The target was a phage tail assembly chaperone from Pseudomonas.

Target sequence: MAKFTIAQDPTFTKKVKIPRIGRDPVEVGFTFKYRTQSEVADLISKWGKRRQEVAEKVGEPELVETVRARLDLEGSELLEIVEAWEFDDELCHASAVALCESVQGLFARISADYFDALKAERLGN

Starting binder sequence: NKEIRIIIKKLIFMGDNMTWDDIFELSKAPSPVDLLKAIIAKLEEILPKEDNWAIALQTLQSIKFFKKELKKYEKKEKEKKKK

Modelled complex:
């Protein structure tokens, strides 16, 4: 007996390929928060507004301070899409920041995987 | 150059699809206006290659932000040079 509901599960899981310096990538399981198309649009608008607000406030700190501020922002954004992960580290802001810092561009990769996975879960697929 | 450094810091916060190598090359621009034009051109080059609408929206937000910055700096340069 088939039951068809419009509402999706509140989370979904996906393996994310994590690059390693000088070694093969590893696949790590992530539990992501499901979002509808409208909720994704709201999230991206929120991220864009926050990034612009921070950018407008940036004075003349050292480059390293700017990089740290960007990573802190990415860590917060990662926590908005990730509910759990298979790393041994506890999921929190500090570990999210550490993950984003460990490999250049890793937040962009994870967020791309997240948004791509949401396309596969659209109704009518 | 102070203005160049400020614009580069803003780019770091906004430019998700740029490598550090891209940012380094852009930082060689001879003026704030030239830098902003180069940033916008690079982002407009990236935009049509993006397959995901959420990521493309982020790139569009950055383009809009830097176009607004460009207008500010163009006014500054015009006022300084028309004296």
């Amino acid at each position: 007996m088939a039951k068809f509901t419009i509402a999706q599960d509140p989370t979904f899981t996906k393996k994310v390929k994590i690059p390693r310096i000088g070694r093969d990538p590893v696949e790590v399981g992530f539990t992501f928060k499901y979002r509808t198309q409208s909720e994704v649009a709201d999230l991206i608008s929120k991220w864009g507004k926050r990034r612009q607000e921070v950018a407008e406030k940036v004075g003349e700190p050292e480059l390293v301070e700017t990089v740290r501020a960007r990573l802190d922002l990415e860590g917060s954004e990662l926590l908005e899409i990730v509910e759990a992960w298979e790393f041994d580290d506890e999921l929190c802001h500090a570990s999210a920041v550490a993950l984003c810092e460990s490999v250049q561009g890793l937040f962009a990769r994870i967020s791309a995987d997240y948004f791509d996975a949401l396309k596969a879960e659209r109704l009518g697929n | 150059n102070k203005e160049i450094r400020i614009i580069i810091k803003k780019l770091i916060f906004m430019g998700d699809n740029m490598t550090w190598d891209d940012i380094f090359e852009l930082s060689k621009a001879p003026s704030p206006v030239d830098l902003l034009k180069a940033i916008i051109a690079k982002l407009e080059e990236i935009l049509p290659k993006e397959d995901n609408w959420a990521i493309a929206l982020q790139t569009l937000q950055s383009i809009k932000f830097f176009k607004k910055e460009l207008k500010k700096y163009e006014k500054k340069e015009k006022e300084k040079k028309k004296k």

All structures and binding effects described here were computed, not measured.

The first trial made the edit Q61F in binder helix 4, where the glutamine formed a hydrogen bond to the backbone of target I44. Predicted binding was reduced, and the starting design remained the current lead. The phenylalanine lay against target I44 and G48 but could not supply the hydrogen bond. That loss may have mattered in this design, although contacts also shifted elsewhere.

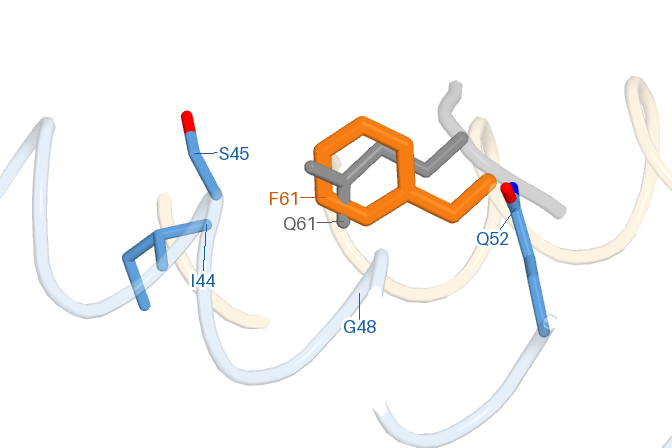
Q61F with target I44, S45, G48 and Q52, showing the old side chain in gray, the new one in orange and target residues in blue. The close-ups each come from a single predicted structure, whose polar contacts are dashed; the text goes by what most predictions agree on, which may be fewer bonds.

The second trial introduced M18L at a binder loop position with no stable target contact. Predicted binding was essentially unchanged, and the edit was not kept. Leucine likewise found no partner, which probably explained the tolerance.

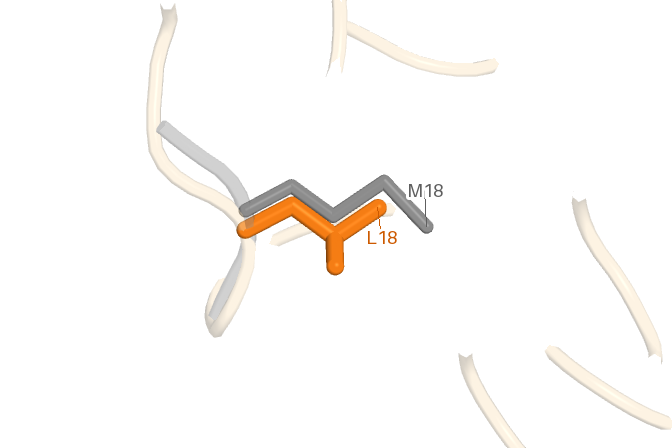
M18L, with no target residue close enough to be drawn.

Next came K9Q + L57Q. In binder helix 1, K9 rested against target P61 and T66 and hydrogen-bonded to the P61 backbone, while L57 in helix 4 lay against target I44. The pair left predicted binding about the same and was set aside. Binder Q9 preserved the backbone bond and added a hydrogen bond to target T66, whereas Q57 only grazed target I44. Neither original side chain appeared essential, though opposing effects could have cancelled.

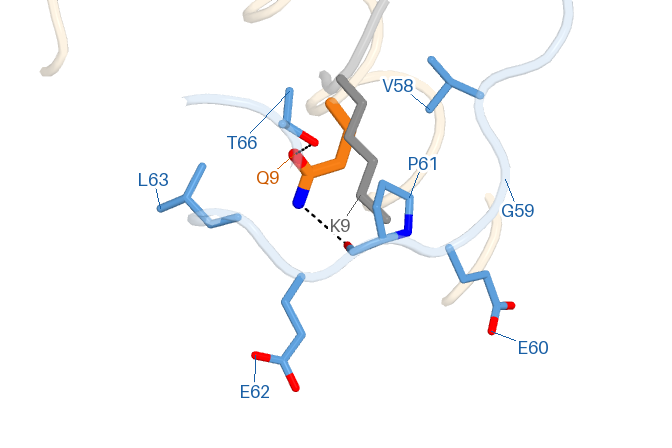
K9Q beside target V58, E60, P61 and T66.

The edit I55W replaced an isoleucine in binder helix 4 that sat against target A112. This design was predicted to bind far worse and was discarded. The tryptophan contacted target A108 and A112 and formed hydrogen bonds to S111 and the A108 backbone, but the binder lost packing elsewhere, including against target R70 and F115. The bulky ring may have unsettled the wider fit despite its local gains.

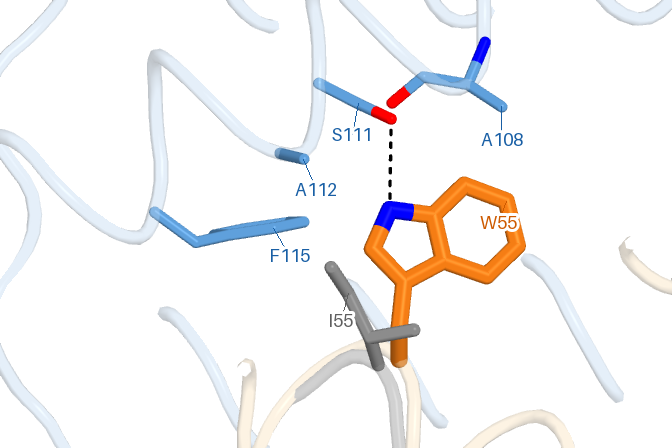
I55W with target A108, S111, A112 and F115.

The fifth trial combined N52D + E69M. Binder loop residue N52 touched target F115 and hydrogen-bonded to D116, while E69 in binder helix 4 had no lasting contact. Predicted binding was greatly reduced, so neither edit was retained. The aspartate gained a salt bridge to target K119 but lost the bond to D116, and the methionine remained unengaged. Replacing a hydrogen-bond donor with a negative charge beside an acidic residue was a plausible cause, although N52D was not tested alone.

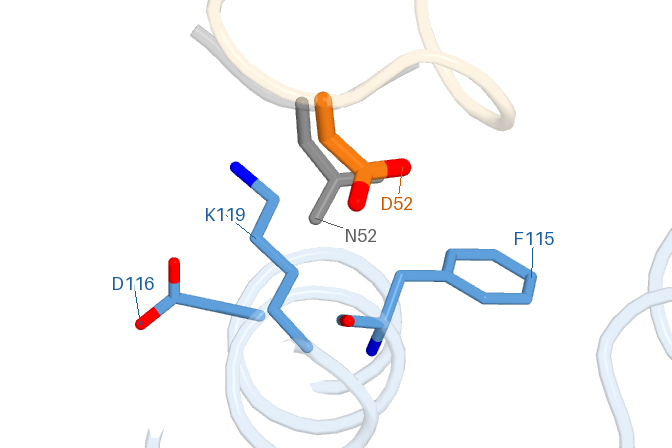
N52D with target F115, D116 and K119.

With K9I, the binder lysine that contacted target P61 and T66 was changed on its own. There was no appreciable change in predicted binding, and the current lead stood. Isoleucine gave up the hydrogen bond to the target backbone and nestled against V58, P61 and T66, suggesting that nonpolar contact served about as well here.

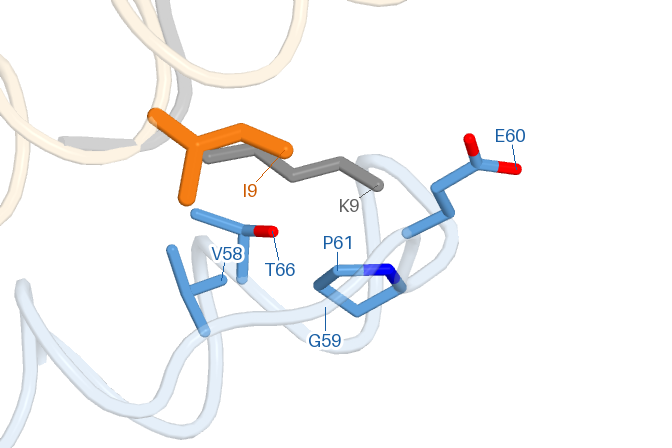
K9I with target V58, G59, E60, P61 and T66.

In binder helix 4, W53M replaced a tryptophan that lay across target V40 and A41. The variant was predicted to bind much worse and was dropped. Methionine made no persistent target contact, and the hydrogen bond from binder Q58 to target R51 also disappeared. A broad, rigid ring probably covered these small nonpolar residues in a way that a thin, flexible chain could not.

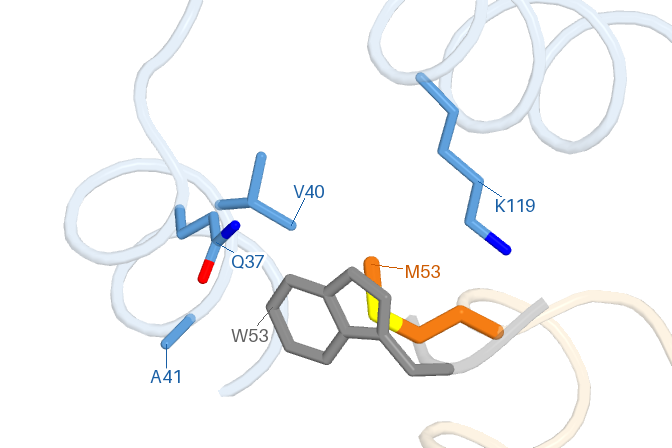
W53M with target Q37, V40, A41 and K119.

The eighth trial applied E69Q to the helix 4 glutamate that lacked a regular target partner. Predicted binding was effectively unchanged, and the edit was not adopted. The glutamine did hydrogen-bond to target E56, but exposed polar groups also bond readily with water, so the net gain may have been negligible.

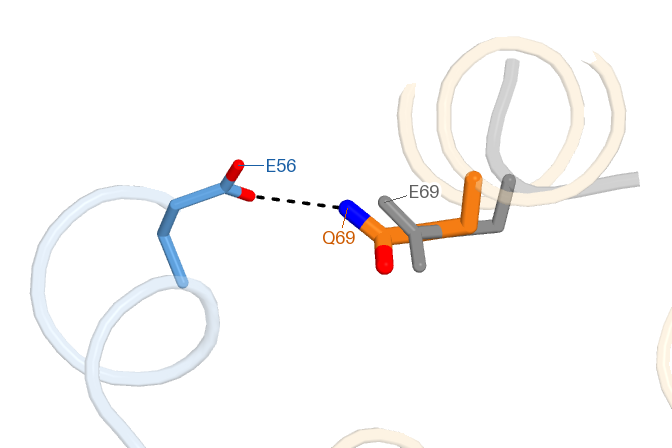
E69Q with target E56.

The edit T19N altered a binder loop residue that only brushed target Q104. It made little difference to predicted binding and was left out. Asparagine had no stable contact, consistent with a position peripheral to the interface.

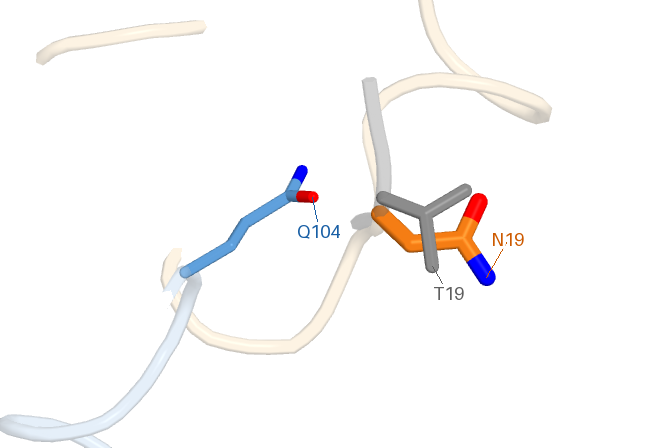
T19N with target Q104.

The tenth trial paired K9A + D16K, changing the binder lysine beside target P61 and T66 together with a loop aspartate that had no consistent contact. Predicted binding was improved, and this design became the current lead. Binder A9 still touched target P61, without the hydrogen bond, and K16 reached target F107. The backbone of binder F13 also switched its hydrogen bond from target R70 to R51. The smaller side chain may have let helix 1 settle differently, or the new lysine may have helped secure the loop, but neither edit was tested separately.

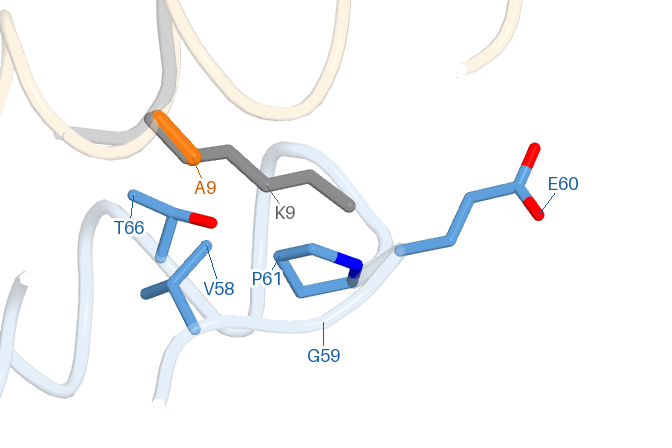
K9A with target V58, G59, E60, P61 and T66.

On that background, A54S + I55K changed neighbouring residues in binder helix 4. The alanine sat against target I44 and F115, and the isoleucine against A112. Predicted binding was sharply reduced, and the pair was rejected. Serine retained contact with target F115 but lost I44, while lysine only skimmed A108 and A112. Polar groups probably suited this nonpolar surface poorly, since burying them means stripping away water, but the cost could not be assigned to either edit.

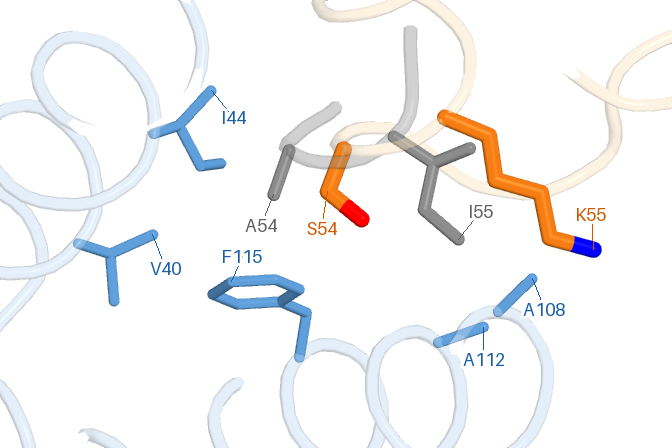
A54S + I55K with target V40, I44, A108, A112 and F115.

Near the start of binder helix 1, K2Y replaced a lysine resting against target E60. The design was predicted to bind about as well as the current lead, which was retained. Tyrosine leaned on the same glutamate, suggesting that the contact did not require a positive charge.

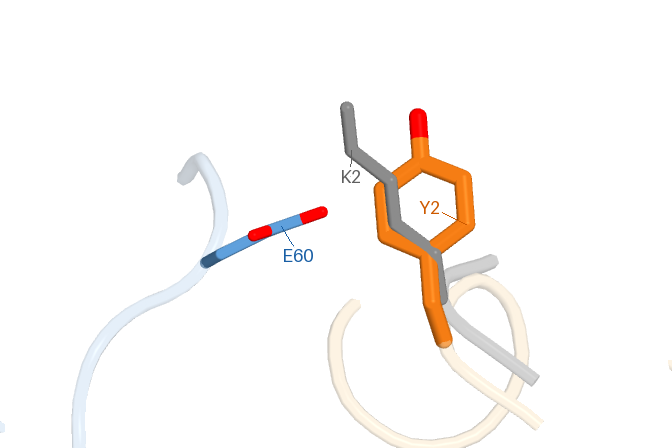
K2Y with target E60.

The edit K2A then shortened that same lysine beside target E60. Predicted binding was again largely unchanged, and the lysine stayed. Alanine scarcely reached the glutamate, so this contact seemed to contribute little.

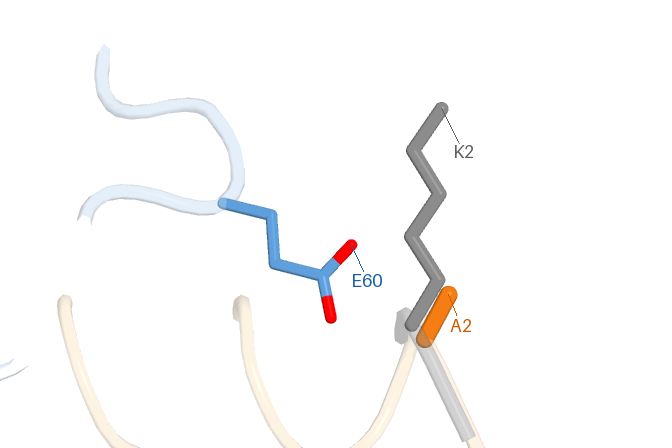
K2A with target E60.

The fourteenth trial made F13I in binder helix 1. In the current lead, the phenylalanine lay among target V54, V58, T66, A69, R70 and L73, with its backbone hydrogen-bonded to R51. The new design was predicted to bind better and took over as the current lead. Isoleucine preserved the backbone bond and most of the packing, losing target V58 but gaining R51 and A55. Its compact, branched shape probably fitted between the target helices better than the flat ring while remaining hydrophobic.

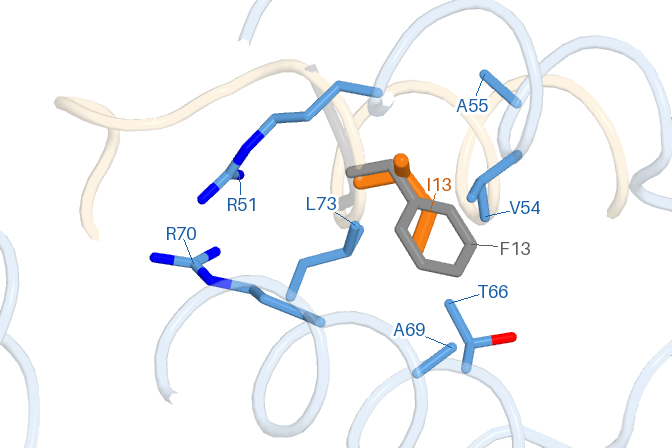
F13I with target R51, V54, A55, T66, A69, R70 and L73.

The edit N17W enlarged a binder loop residue in marginal contact with target A108. Predicted binding stayed much the same, and the edit was not carried forward. Tryptophan established no lasting contact, so its large surface apparently went unused.

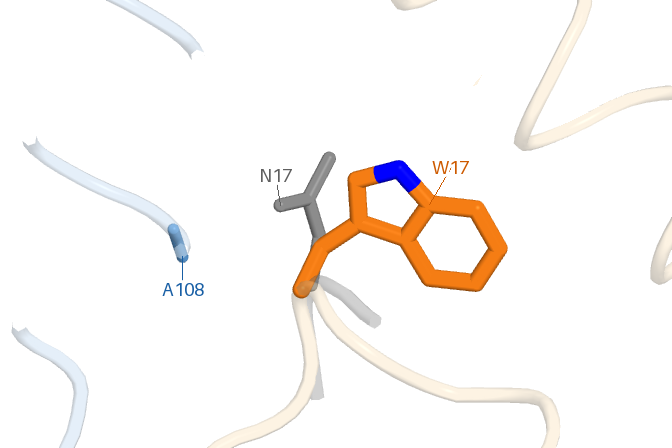
N17W with target A108.

In P32G + Q61F, a proline in binder helix 3 with no stable target contact was changed along with the glutamine bonded to the backbone of target I44. Predicted binding was essentially unchanged, and neither edit was kept. The glycine made no contact, while the phenylalanine now lay along target G48, K49 and Q52. This placement differed from that in the first trial and may have offset the lost hydrogen bond.

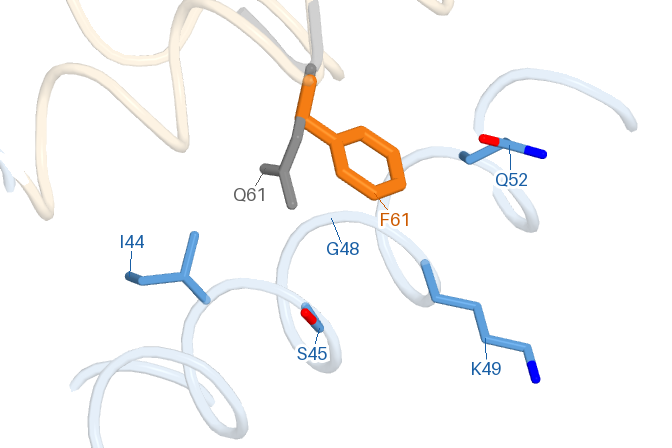
Q61F with target I44, S45, G48, K49 and Q52.

The next trial placed K16R + M18F in the binder loop after helix 1. In the current lead, the lysine made only glancing contact with target W47, R70, F107 and A108, and the methionine had no regular partner. The pair left predicted binding about the same and was not adopted. Arginine formed a salt bridge with target E77 and, through its backbone, a hydrogen bond to R70, but it also pressed against the positively charged R51. Attraction and repulsion may have balanced, while the phenylalanine stayed unengaged.

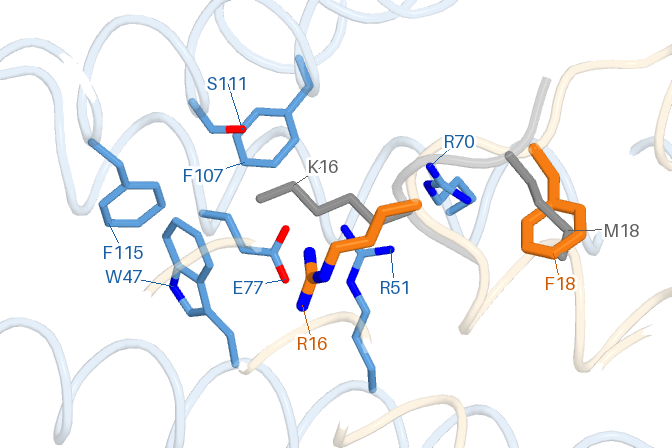
K16R + M18F with target residues including W47, R51, R70, E77 and F107.

The combination A56G + Q61F changed an alanine in binder helix 4 that had no persistent contact, together with the glutamine bonded to target I44. No clear change in predicted binding followed, and the current lead stood. Glycine remained out of contact, and the ring again met target G48, K49 and Q52. Packing thus seemed able to substitute for the hydrogen bond on this background, although Q61F was not tested on it alone.

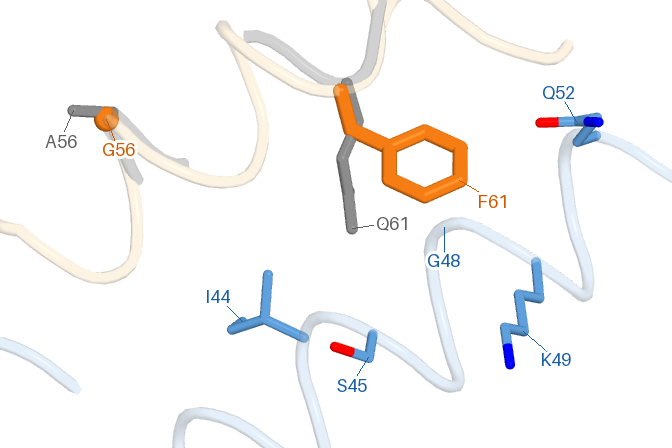
A56G + Q61F with target I44, S45, G48, K49 and Q52.

The edit E74K reversed a charge in binder helix 4 at a position without stable target contact. Predicted binding was practically unchanged, and the glutamate was retained. Lysine found no partner either, presumably because it lay too far from the target.

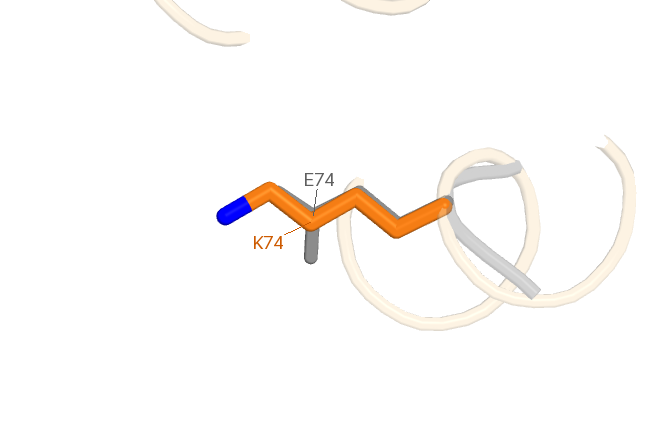
E74K, with no target residue close enough to be drawn.

The best design overall carried K9A + F13I + D16K. It was predicted to bind far better than the starting design, and its interface was modelled with confidence.

Final binder sequence: NKEIRIIIAKLIIMGKNMTWDDIFELSKAPSPVDLLKAIIAKLEEILPKEDNWAIALQTLQSIKFFKKELKKYEKKEKEKKKK

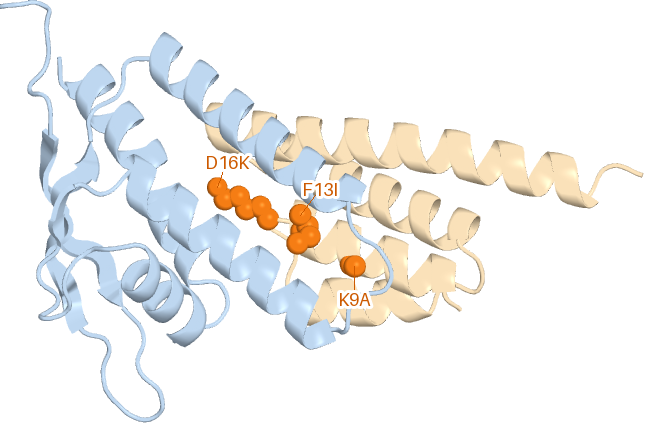
The final complex, with the target in pale blue, the binder in pale orange and side chains that differ from the start as orange spheres.

Taken together, the predictions favored closely fitting nonpolar side chains on binder helices 1 and 4. Helix 1 did better with isoleucine than phenylalanine at position 13, facing target V54, A55, A69 and L73 and flanked by R51 and R70. Alanine at binder position 9 and lysine at 16 were favored as a pair. Helix 4 was best served by a broad aromatic residue at 53 over target V40 and A41, a small nonpolar one at 54 against target I44 and F115, and a medium aliphatic one at 55 against target A112, although the evidence for 54 came from a paired edit.

Among polar contacts, the predictions supported keeping a neutral hydrogen-bond donor at binder position 52 beside target D116, again on paired evidence, and gave no reason to replace the glutamine at 61. Binder positions 2, 17, 18, 19 and 74 tolerated the edits tried but offered no predicted gain. The changes to avoid clustered at binder positions 52 to 55: removing the aromatic ring, adding bulk opposite target A112, and probably placing an acid near target D116 or polar groups against the neighbouring nonpolar surface.